The antibody Fv covered a largely helical surface of HNS binding protein, where hydrophobic side chains lay among acidic residues and a few lysines, and it reached onto the neighboring loops. Every structure and effect described here was computed, and none came from a binding measurement.

Target: MAITKRVRVTFDSKFVASTDDINEFTKVLVGYSKRFMAGDNTLKGDEMALAEMAAKEGVEAAVALSIKMAYSKAIKSELSDDYVTVSNIRVEIKQ

Starting antibody: VH: QVQLVQSGAEVKKPGASVKVSCKAFGYTSTNDVAHWVRQAPGQGLEWVGWIFMDAGFTRYAQKFQGRVTMTRDTSISTAYMELSRLRSDDTAVYYCARYRIGLIDGDPEYWGQGTMVTVSS VL: DIQMTQSPSSVSASVGDRVTIACQASQSIDDDLNWYQQRPGKAPQLLIYKADSLDSGVPSRFSGSGSGTDFTLTINSLQPEDFATYYCQQTYRLPKTFGGGTKLEIK

Co-folded model of the target and the binder:
Amino acid sequence: MAITKRVRVTFDSKFVASTDDINEFTKVLVGYSKRFMAGDNTLKGDEMALAEMAAKEGVEAAVALSIKMAYSKAIKSELSDDYVTVSNIRVEIKQ
Amino acid sequence: QVQLVQSGAEVKKPGASVKVSCKAFGYTSTNDVAHWVRQAPGQGLEWVGWIFMDAGFTRYAQKFQGRVTMTRDTSISTAYMELSRLRSDDTAVYYCARYRIGLIDGDPEYWGQGTMVTVSS
Amino acid sequence: DIQMTQSPSSVSASVGDRVTIACQASQSIDDDLNWYQQRPGKAPQLLIYKADSLDSGVPSRFSGSGSGTDFTLTINSLQPEDFATYYCQQTYRLPKTFGGGTKLEIK
């Protein structure tokens, strides 16, 4: 007989980025913000979300969103298989 | 500059175990994923499994489930793969590949030089 | 598991030629496809990620395209260093399966 179980997994992770990484990413976010303000409809889903965040809430908020997105993508990609469906991924940035 | 250095070649008898290491130099982050991929002589690439260096989570390809164990020591930035109950068709070069969970897609992916494991009677 | 079918298994070409290598997934993998180059005796090296994005330092003569199930790697104006084996890999879900490889040989 087949069985189905729901599982919740919670863990802490330490995100570390160099000053150079942050500086380069800030340039990308500034570019996204400019394209958003110009009405550029070629931005993709995640790019659009980052562009909107950078334009409306600032680069610091967009960096935080990018970290959440990167973890969500990695968790879904690295855990999904024929037997496991990953859903309701929550990423919380703690101060 | 990042460099992954793997442990040296191993010659083993059937039924034995082997433990391969993969140490990162110039790489201080613990939020990376270490994948293990093998290649039998003259054959293609086969994914074995991965370990998340931070939390120690692992996933293995089904054909290795029960025979492979992946571990890490974050204090020395080293990932390990142990394969037990070796048989001749486990003869292959074993590669580690590591990438950091980055700020955007496309962060660099690094590969070790490979570790030849030969299983012969 | 998602099966990745590469074609051709080998191809002979000359320096300066244009070569196209195909990769087909057994189900949609969106654009979650990598291309690797492996020279004899060396570890694989990432060329292209997300189907069409060149990894840092990869010459512009390499390009990738496709989404869903059908993907191609194109090498324009082959150089001597391009004679190697090429693998696709899906990164959509575990196990992260590779195609069978395409050996590119000098004619």
């Amino acid at each position: 007989m087949a069985i189905t179980k729901r599982v919740r997994v919670t863990f802490d992770s330490k995100f570390v980025a160099s000053t150079d990484d942050i500086n380069e990413f800030t340039k990308v976010l500034v570019g996204y913000s400019k394209r958003f303000m110009a009405g550029d409809n070629t931005l993709k889903g995640d790019e659009m979300a980052l562009a909107e965040m950078a334009a409306k809430e600032g680069v610091e908020a967009a960096v935080a969103l990018s970290i959440k997105m990167a973890y969500s993508k990695a968790i879904k990609s690295e855990l999904s298989d024929d037997y496991v469906t990953v859903s309701n991924i929550r990423v919380e940035i703690k101060q | 500059q990042v460099q992954l250095v793997q442990s040296g070649a191993e010659v083993k008898k059937p039924g034995a175990s082997v433990k391969v290491s993969c140490k990162a130099f110039g790489y201080t982050s613990t939020n990376d994923v270490a994948h293990w991929v093998r290649q039998a002589p003259g054959q293609g690439l086969e994914w074995v499994g991965w370990i998340f260096m931070d939390a120690g989570f692992t996933r293995y390809a089904q054909k290795f489930q029960g025979r492979v164990t992946m571990t890490r020591d974050t204090s020395i930035s080293t990932a390990y793969m142990e394969l037990s109950r070796l048989r001749s068709d486990d003869t292959a070069v074993y590669y580690c590949a590591r990438y950091r969970i980055g700020l955007i897609d496309g962060d660099p992916e690094y590969w070790g030089q490979g570790t030849m494991v030969t299983v012969s009677s | 598991d998602i099966q990745m079918t590469q074609s051709p298994s080998s191809v002979s070409a000359s320096v300066g030629d244009r070569v196209t290598i195909a990769c087909q997934a057994s189900q949609s993998i969106d654009d979650d496809l990598n291309w690797y180059q492996q020279r004899p005796g060396k570890a694989p090296q990432l060329l292209i990620y997300k189907a069409d994005s060149l990894d840092s330092g990869v010459p512009s003569r390499f390009s990738g395209s496709g989404s869903g199930t059908d993907f191609t790697l194109t090498i324009n104006s082959l150089q001597p260093e391009d004679f190697a084996t090429y693998y696709c890999q899906q990164t959509y879900r575990l196990p992260k399966t590779f195609g069978g490889g395409t050996k590119l040989e000098i004619k």

Numbering is sequential along each chain rather than by an antibody scheme. Antibody residues are labeled heavy or light, and all others belong to the target.

At the start, heavy CDR-H3 lay against Phe15, Phe25 and the helix bearing Ser66 and Tyr71. Heavy CDR-H2 met the loop from Phe11 to Lys14, and light CDR-L3 ran alongside Ser77 to Asp82. Glu78 received hydrogen bonds from heavy His35, heavy Trp50 and heavy Tyr99, plus a salt bridge from light Lys96. Each design was built on the running best and compared with it.

Heavy W50I + D54H + G102M left predicted affinity about where it started. Heavy Ile50 still touched Glu78 but lacked the tryptophan's hydrogen bonds and its contact with Leu79. Heavy His54 stayed against Ser13 without the aspartate's bonds to Ser13 and the Lys14 backbone, while heavy Met102, like the glycine, only grazed Phe15 and Ala70. New packing elsewhere, including heavy Phe52 on Glu78, may have offset the losses. The starting antibody remained the running best.

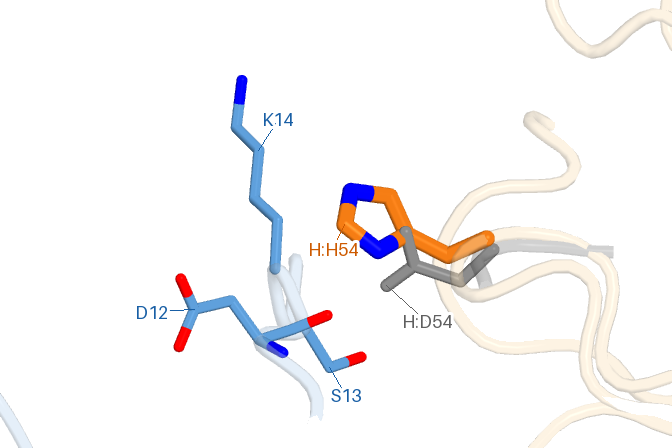
Heavy D54H beside Asp12, Ser13 and Lys14, with the old side chain in gray, the new one in orange and target residues in blue. In every panel, a dashed line is a polar contact in that particular model; the discussion ignores those that don't recur across predictions.

Heavy F57K + I101R + I104L was predicted to weaken binding and was dropped. Heavy Phe57 had rested on Phe11, heavy Ile101 on Ala70, Tyr71 and Ala74, and heavy Ile104 on Phe25. The variant could not be placed reliably, so its contacts were unknown. Putting charges into two hydrophobic contacts was a plausible cause, though no mutation was tested alone.

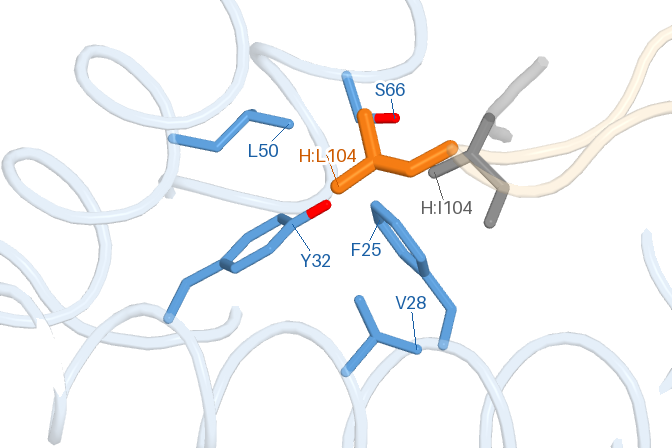
Heavy I104L, overlaid on the earlier design's pose, near Phe25, Val28 and Tyr32.

With heavy S29R + V33N, predicted affinity was higher. Heavy Ser29 had only brushed Val16, whereas the longer, positive arginine formed a salt bridge with Asp21. Heavy position 33 hardly reached Glu78 with either side chain. The bridge may have helped, but packing also shifted, with heavy Ile104 gaining Val28 and heavy Trp50 losing Leu79. Both mutations entered the running best.

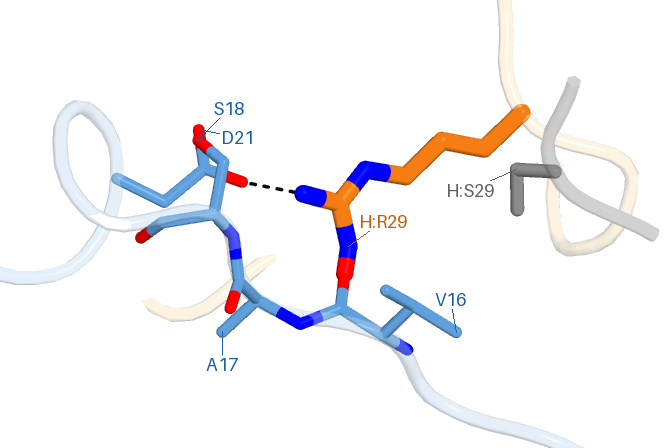
Heavy S29R with target Val16, Ala17, Ser18 and Asp21.

Heavy R59T + Y99F lowered predicted affinity and was not kept. Heavy Arg59 had bonded to the Leu79 backbone and paired with Asp81, and heavy Tyr99 had hydrogen-bonded to Glu78. No trustworthy pose emerged, but threonine is short and uncharged and phenylalanine has no hydroxyl, so both sets of polar contacts were probably compromised.

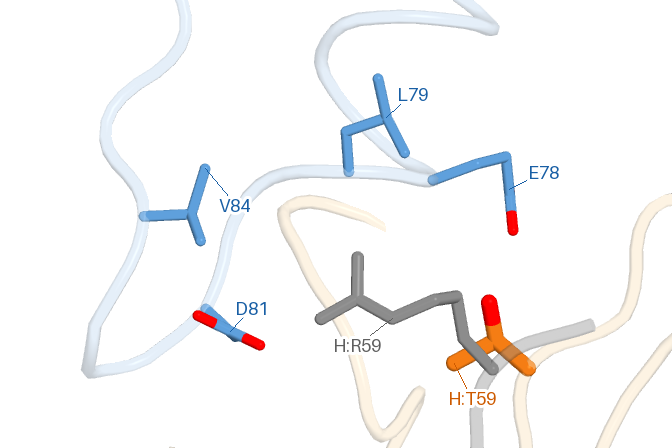
Heavy R59T near Glu78, Leu79 and Asp81.

Heavy Y99I + L103G was predicted to weaken binding greatly, leaving the running best unchanged. Heavy Leu103 had nestled among Phe15, Asp21, Phe25 and Ile67, with its backbone bonded to Ser66. Glycine would leave that space empty, and isoleucine could not replace the bond from heavy Tyr99 to Glu78. Both explanations were inferences, since the variant's position on the target was uncertain.

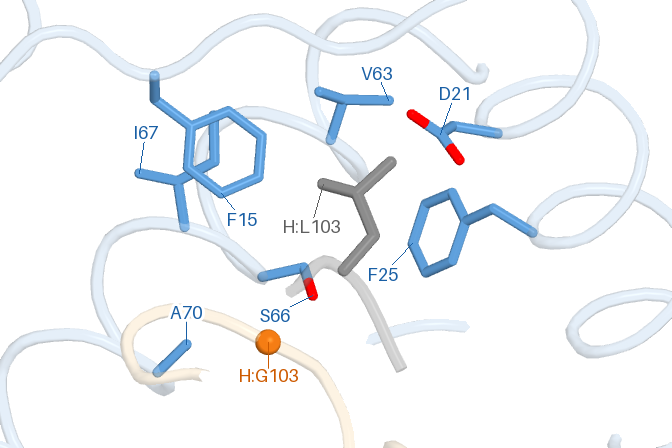
Heavy L103G, superimposed on the earlier design's pose, among Phe15, Asp21, Phe25 and Ile67.

Heavy N33V + heavy G106L + light K50D was predicted to strengthen binding. Heavy Gly106 had made no lasting contact, but leucine reached Asp21 and Glu24, whose side chains offer carbon surface below their charged tips. Light Lys50 had sat at the fringe of Lys44, and the aspartate instead formed a salt bridge with Lys73. The restored heavy Val33 had no stable partner. CDR-H3 also adjusted, as the backbone bond to Ser66 passed from heavy Leu103 to heavy Gly102. All three mutations were carried forward, their separate contributions unresolved.

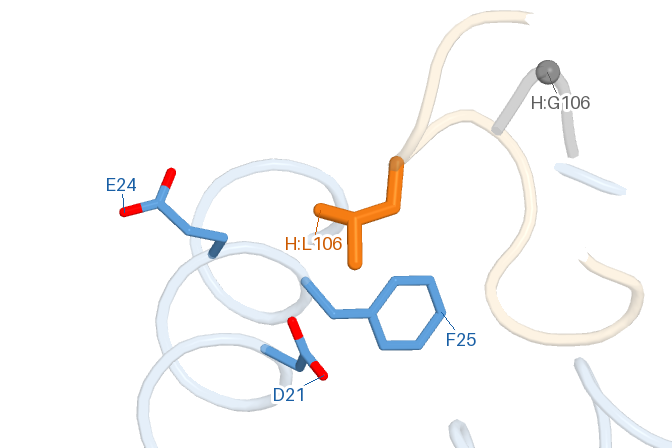
Heavy G106L beside Asp21, Glu24 and Phe25, with the old binder overlaid on the new pose.

For light D50K + R93I, predicted affinity was lower. Light Lys50 gave up the bridge to Lys73 and again only skimmed Lys44, while light Ile93 lay against Ser80 and Asp81 as the arginine had. The missing bridge was the clearest difference and may have mattered in this background, although the pair did not isolate it. Neither mutation was retained.

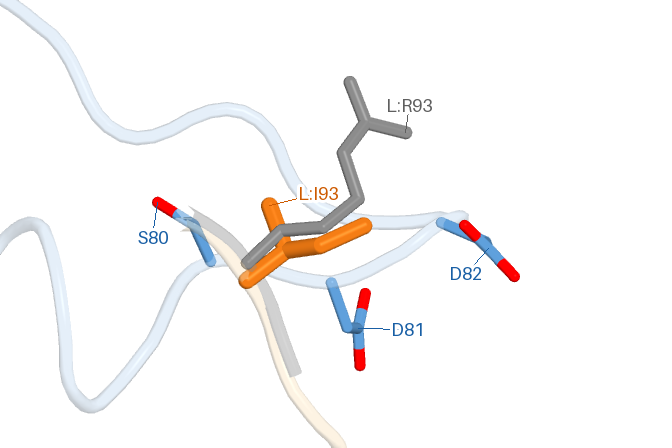
Light R93I alongside Ser80, Asp81 and Asp82.

Heavy A55L raised predicted affinity and became part of the running best. The alanine had no consistent contact, whereas heavy Leu55 settled against Phe11. This was a single mutation with no other contact changes, so the likely explanation was that a larger hydrophobic side chain covered more of the aromatic ring.

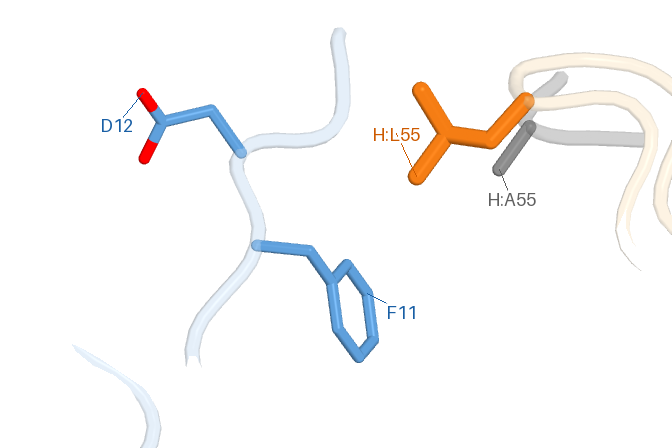
Heavy A55L next to Phe11 and Asp12.

Heavy Y99R + light D50Q was predicted to weaken binding and was set aside. Despite its complementary charge, heavy Arg99 found no stable contact where the tyrosine had bonded to Glu78, and heavy His35 lost its own bond to that glutamate. Light Gln50 exchanged the Lys73 salt bridge for a backbone hydrogen bond to Lys44. The contacts suggested that engaging Glu78 depended on fit as well as charge.

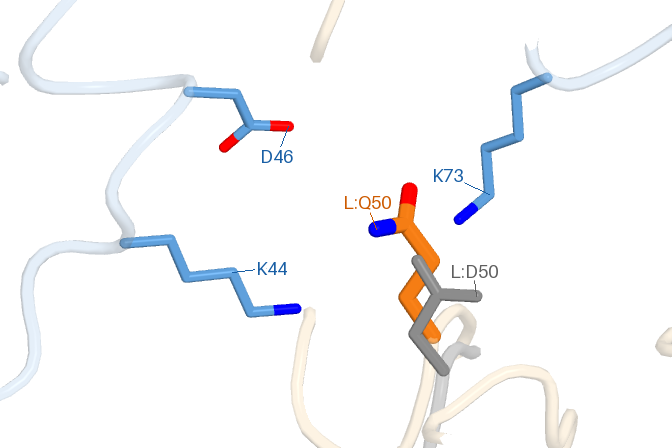
Light D50Q with Lys44, Asp46 and Lys73.

Predicted affinity was much lower with heavy Y99M + light L94Y, so the running best stood. Heavy Met99 did not hold Glu78. Light Tyr94 kept the backbone pairing with Ser80 but leaned on Asp81, whereas the leucine had covered Glu78. Heavy His35 and heavy Trp50 also lost hydrogen bonds to Glu78 and its backbone, respectively, which pointed to a wider loosening of that site.

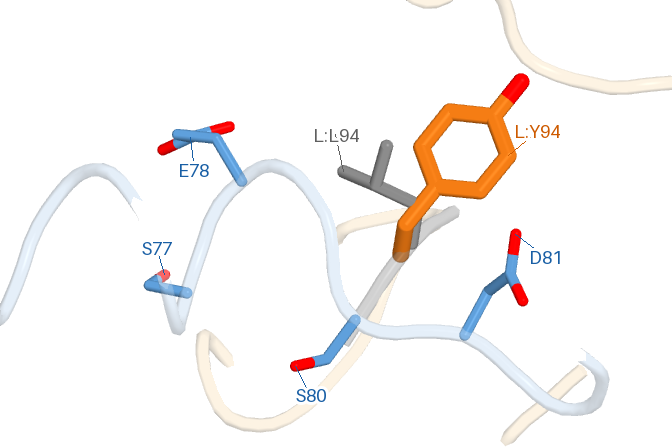
Light L94Y near Ser77, Glu78, Ser80 and Asp81.

Heavy L103F + light R93I + light K96R made little difference to predicted binding and was not adopted. Heavy Phe103 kept the leucine's contacts with Phe15, Asp21, Phe25 and Val63 and added Ala17. Light Arg96 preserved the Glu78 salt bridge and bonded to the Ser77 backbone. Against that, light Ile93 lacked the Asp82 bridge that the arginine made in this comparison, heavy Gly102 lost its bond to Ser66, and heavy Leu106 left Asp21. Gains and losses may have canceled.

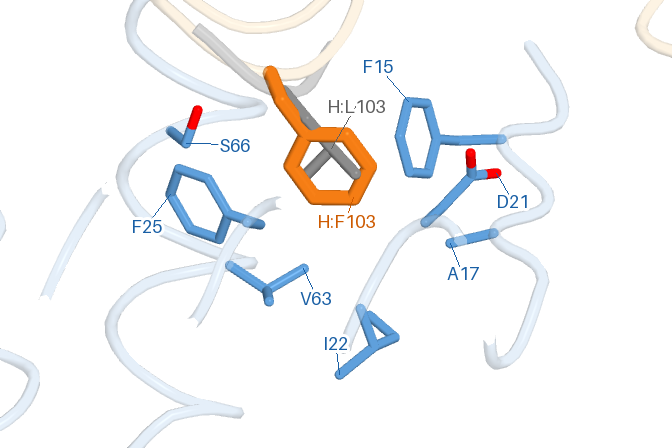
Heavy L103F among Phe15, Ala17, Asp21, Phe25 and Val63.

Heavy T28L + N31F + R59G was predicted to weaken binding sharply and was discarded. Heavy Thr28 had made no regular contact, and heavy Asn31 had only brushed Ser13 to Phe15 and Tyr71. Heavy Arg59, however, had held the Leu79 backbone and Asp81. Losing those bonds was a reasonable suspect, but without a dependable pose, crowding by the two bulkier residues could not be excluded.

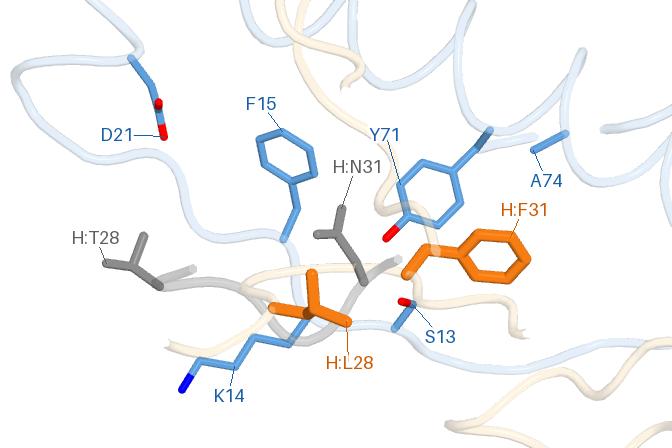
Heavy T28L + N31F with Ser13, Lys14, Phe15 and Tyr71.

Heavy R29S + light D50K gave higher predicted affinity and became the running best, restoring two starting residues. Heavy Ser29 rested on Val16 in place of the arginine's bridge to Asp21. Light Lys50 lost the bridge to Lys73 but this time lay against Lys44 and made a backbone hydrogen bond to it. Light Asp31 gained a salt bridge with Lys44, and light Lys96 a bond to the Ser77 backbone. These contacts may have outweighed the lost bridges and the new proximity of heavy Asp107 to the like-charged Asp21. Since light D50K had also appeared in a design with lower predicted affinity, its effect could not be judged apart from its partners.

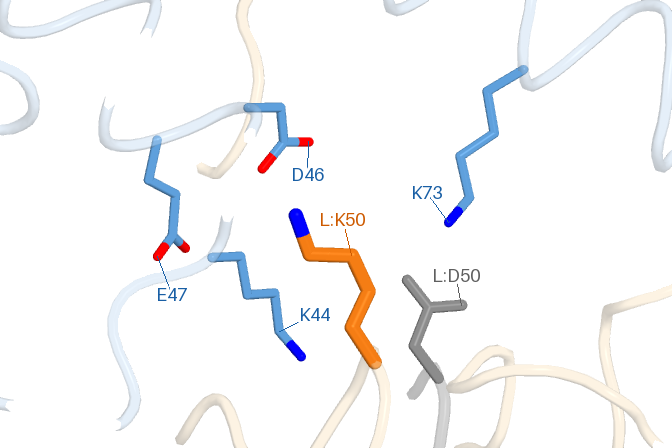
Light D50K near Lys44, Asp46, Glu47 and Lys73.

Heavy D54Y + G102S brought a large fall in predicted affinity and was not kept. Heavy Tyr54 touched Ser13 and Lys14 without the aspartate's hydrogen bonds. Heavy Ser102 lost the glycine's backbone bonds to Ser66 and Ile67 and merely grazed Phe15 and Ala70. Histidine and methionine had been tolerated at these positions in the first design, before heavy Gly102 made those bonds, so the adjusted loop may have become more dependent on glycine.

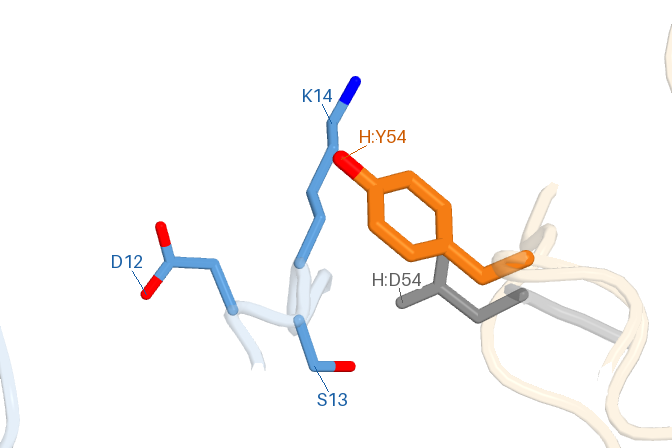
Heavy D54Y beside Asp12, Ser13 and Lys14.

With heavy H35A + L106S, binding was predicted to be far weaker, and the running best held. Heavy His35 had bonded to Glu78, and heavy Leu106 had covered Asp21 and Glu24. The complex was too uncertain to read, but the smaller replacements would probably have given up both interactions.

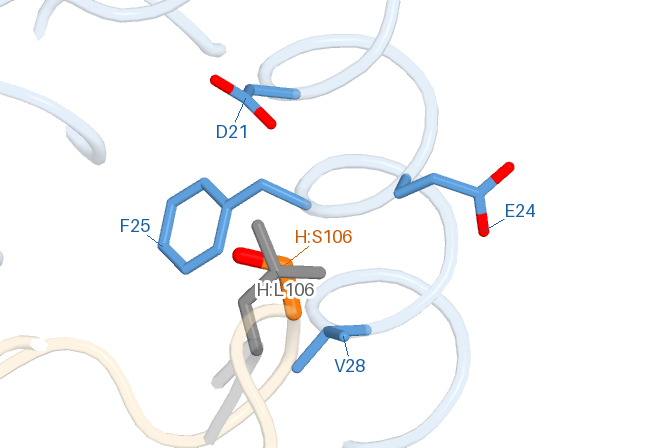
Heavy L106S, placed on the earlier design's pose, near Asp21, Glu24, Phe25 and Val28.

Heavy D54N + F57I was predicted to weaken binding substantially and was left behind. Heavy Asn54 kept the hydrogen bond to Ser13 but lost the one to the Lys14 backbone, and heavy Ile57 no longer held Phe11 as the phenylalanine had. Heavy Phe52 also came away from Ser13. Loosening several holds on one target loop could have explained the drop.

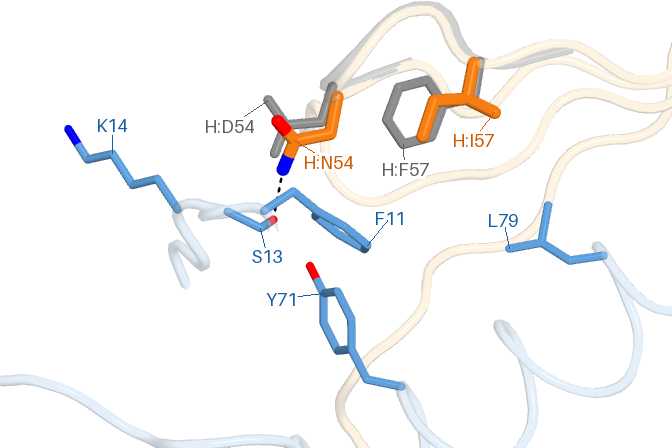
Heavy D54N + F57I with Phe11, Ser13 and Lys14.

Light R93G + L94V + K96R left predicted affinity essentially unchanged and did not replace the running best. Light Val94 retained the contact with Glu78 and the backbone pairing with Ser80, and light Arg96 reproduced the lysine's bonds to Ser77 and Glu78. Light Gly93 gave up the arginine's packing on Ser80 and Asp81 and its bond to the Asp81 backbone, suggesting that this side chain was dispensable here.

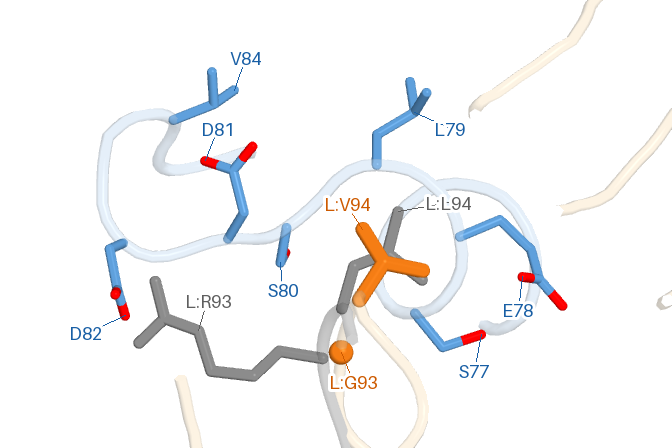
Light R93G + L94V alongside Ser77, Glu78, Ser80 and Asp81.

The best design overall was the one produced by heavy R29S + light D50K. After the reversions, it differed from the start only by heavy A55L + G106L, yet its predicted affinity was much higher and its interface was modeled with confidence.

Final antibody: VH: QVQLVQSGAEVKKPGASVKVSCKAFGYTSTNDVAHWVRQAPGQGLEWVGWIFMDLGFTRYAQKFQGRVTMTRDTSISTAYMELSRLRSDDTAVYYCARYRIGLIDLDPEYWGQGTMVTVSS VL: DIQMTQSPSSVSASVGDRVTIACQASQSIDDDLNWYQQRPGKAPQLLIYKADSLDSGVPSRFSGSGSGTDFTLTINSLQPEDFATYYCQQTYRLPKTFGGGTKLEIK

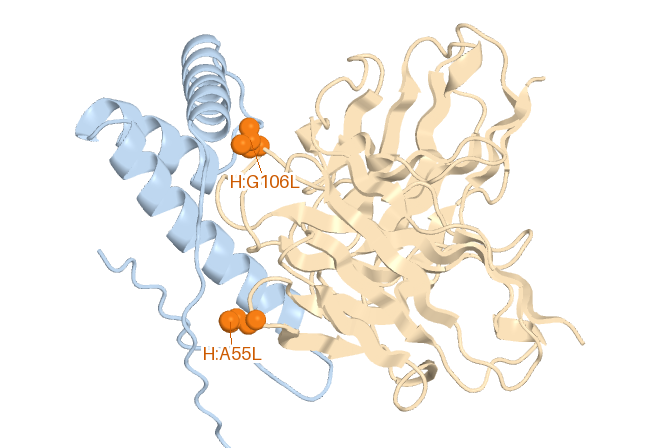
The whole final complex, with the target in pale blue, the antibody in pale orange and the side chains that differ from the start as orange spheres.

Taken together, the predictions favored added hydrophobic coverage, with leucine at heavy 55 against Phe11 and at heavy 106 against Asp21 and Glu24. Only the former was tested alone. They also favored an intact site around Glu78, made of heavy His35, heavy Tyr99, an aliphatic residue at light 94 and lysine or arginine at light 96, with heavy Arg59 holding Leu79 and Asp81 next door. Every design that replaced heavy His35, heavy Arg59 or heavy Tyr99 had lower predicted affinity, although each carried other mutations too.

Along the Phe11 loop, the predictions favored keeping an aromatic ring at heavy 57 and, less consistently, a hydrogen-bonding aspartate at heavy 54. Against the helices, they favored isoleucine at heavy 101, glycine at heavy 102 once its backbone was engaged, and leucine or phenylalanine at heavy 103. Light 93 appeared permissive, and salt bridges from heavy 29 and light 50 were not needed in the best design. The changes to avoid, on this computed evidence, were charging or emptying the hydrophobic contacts and removing the polar side chains that held Glu78 and Asp81 from heavy 35, 59 and 99.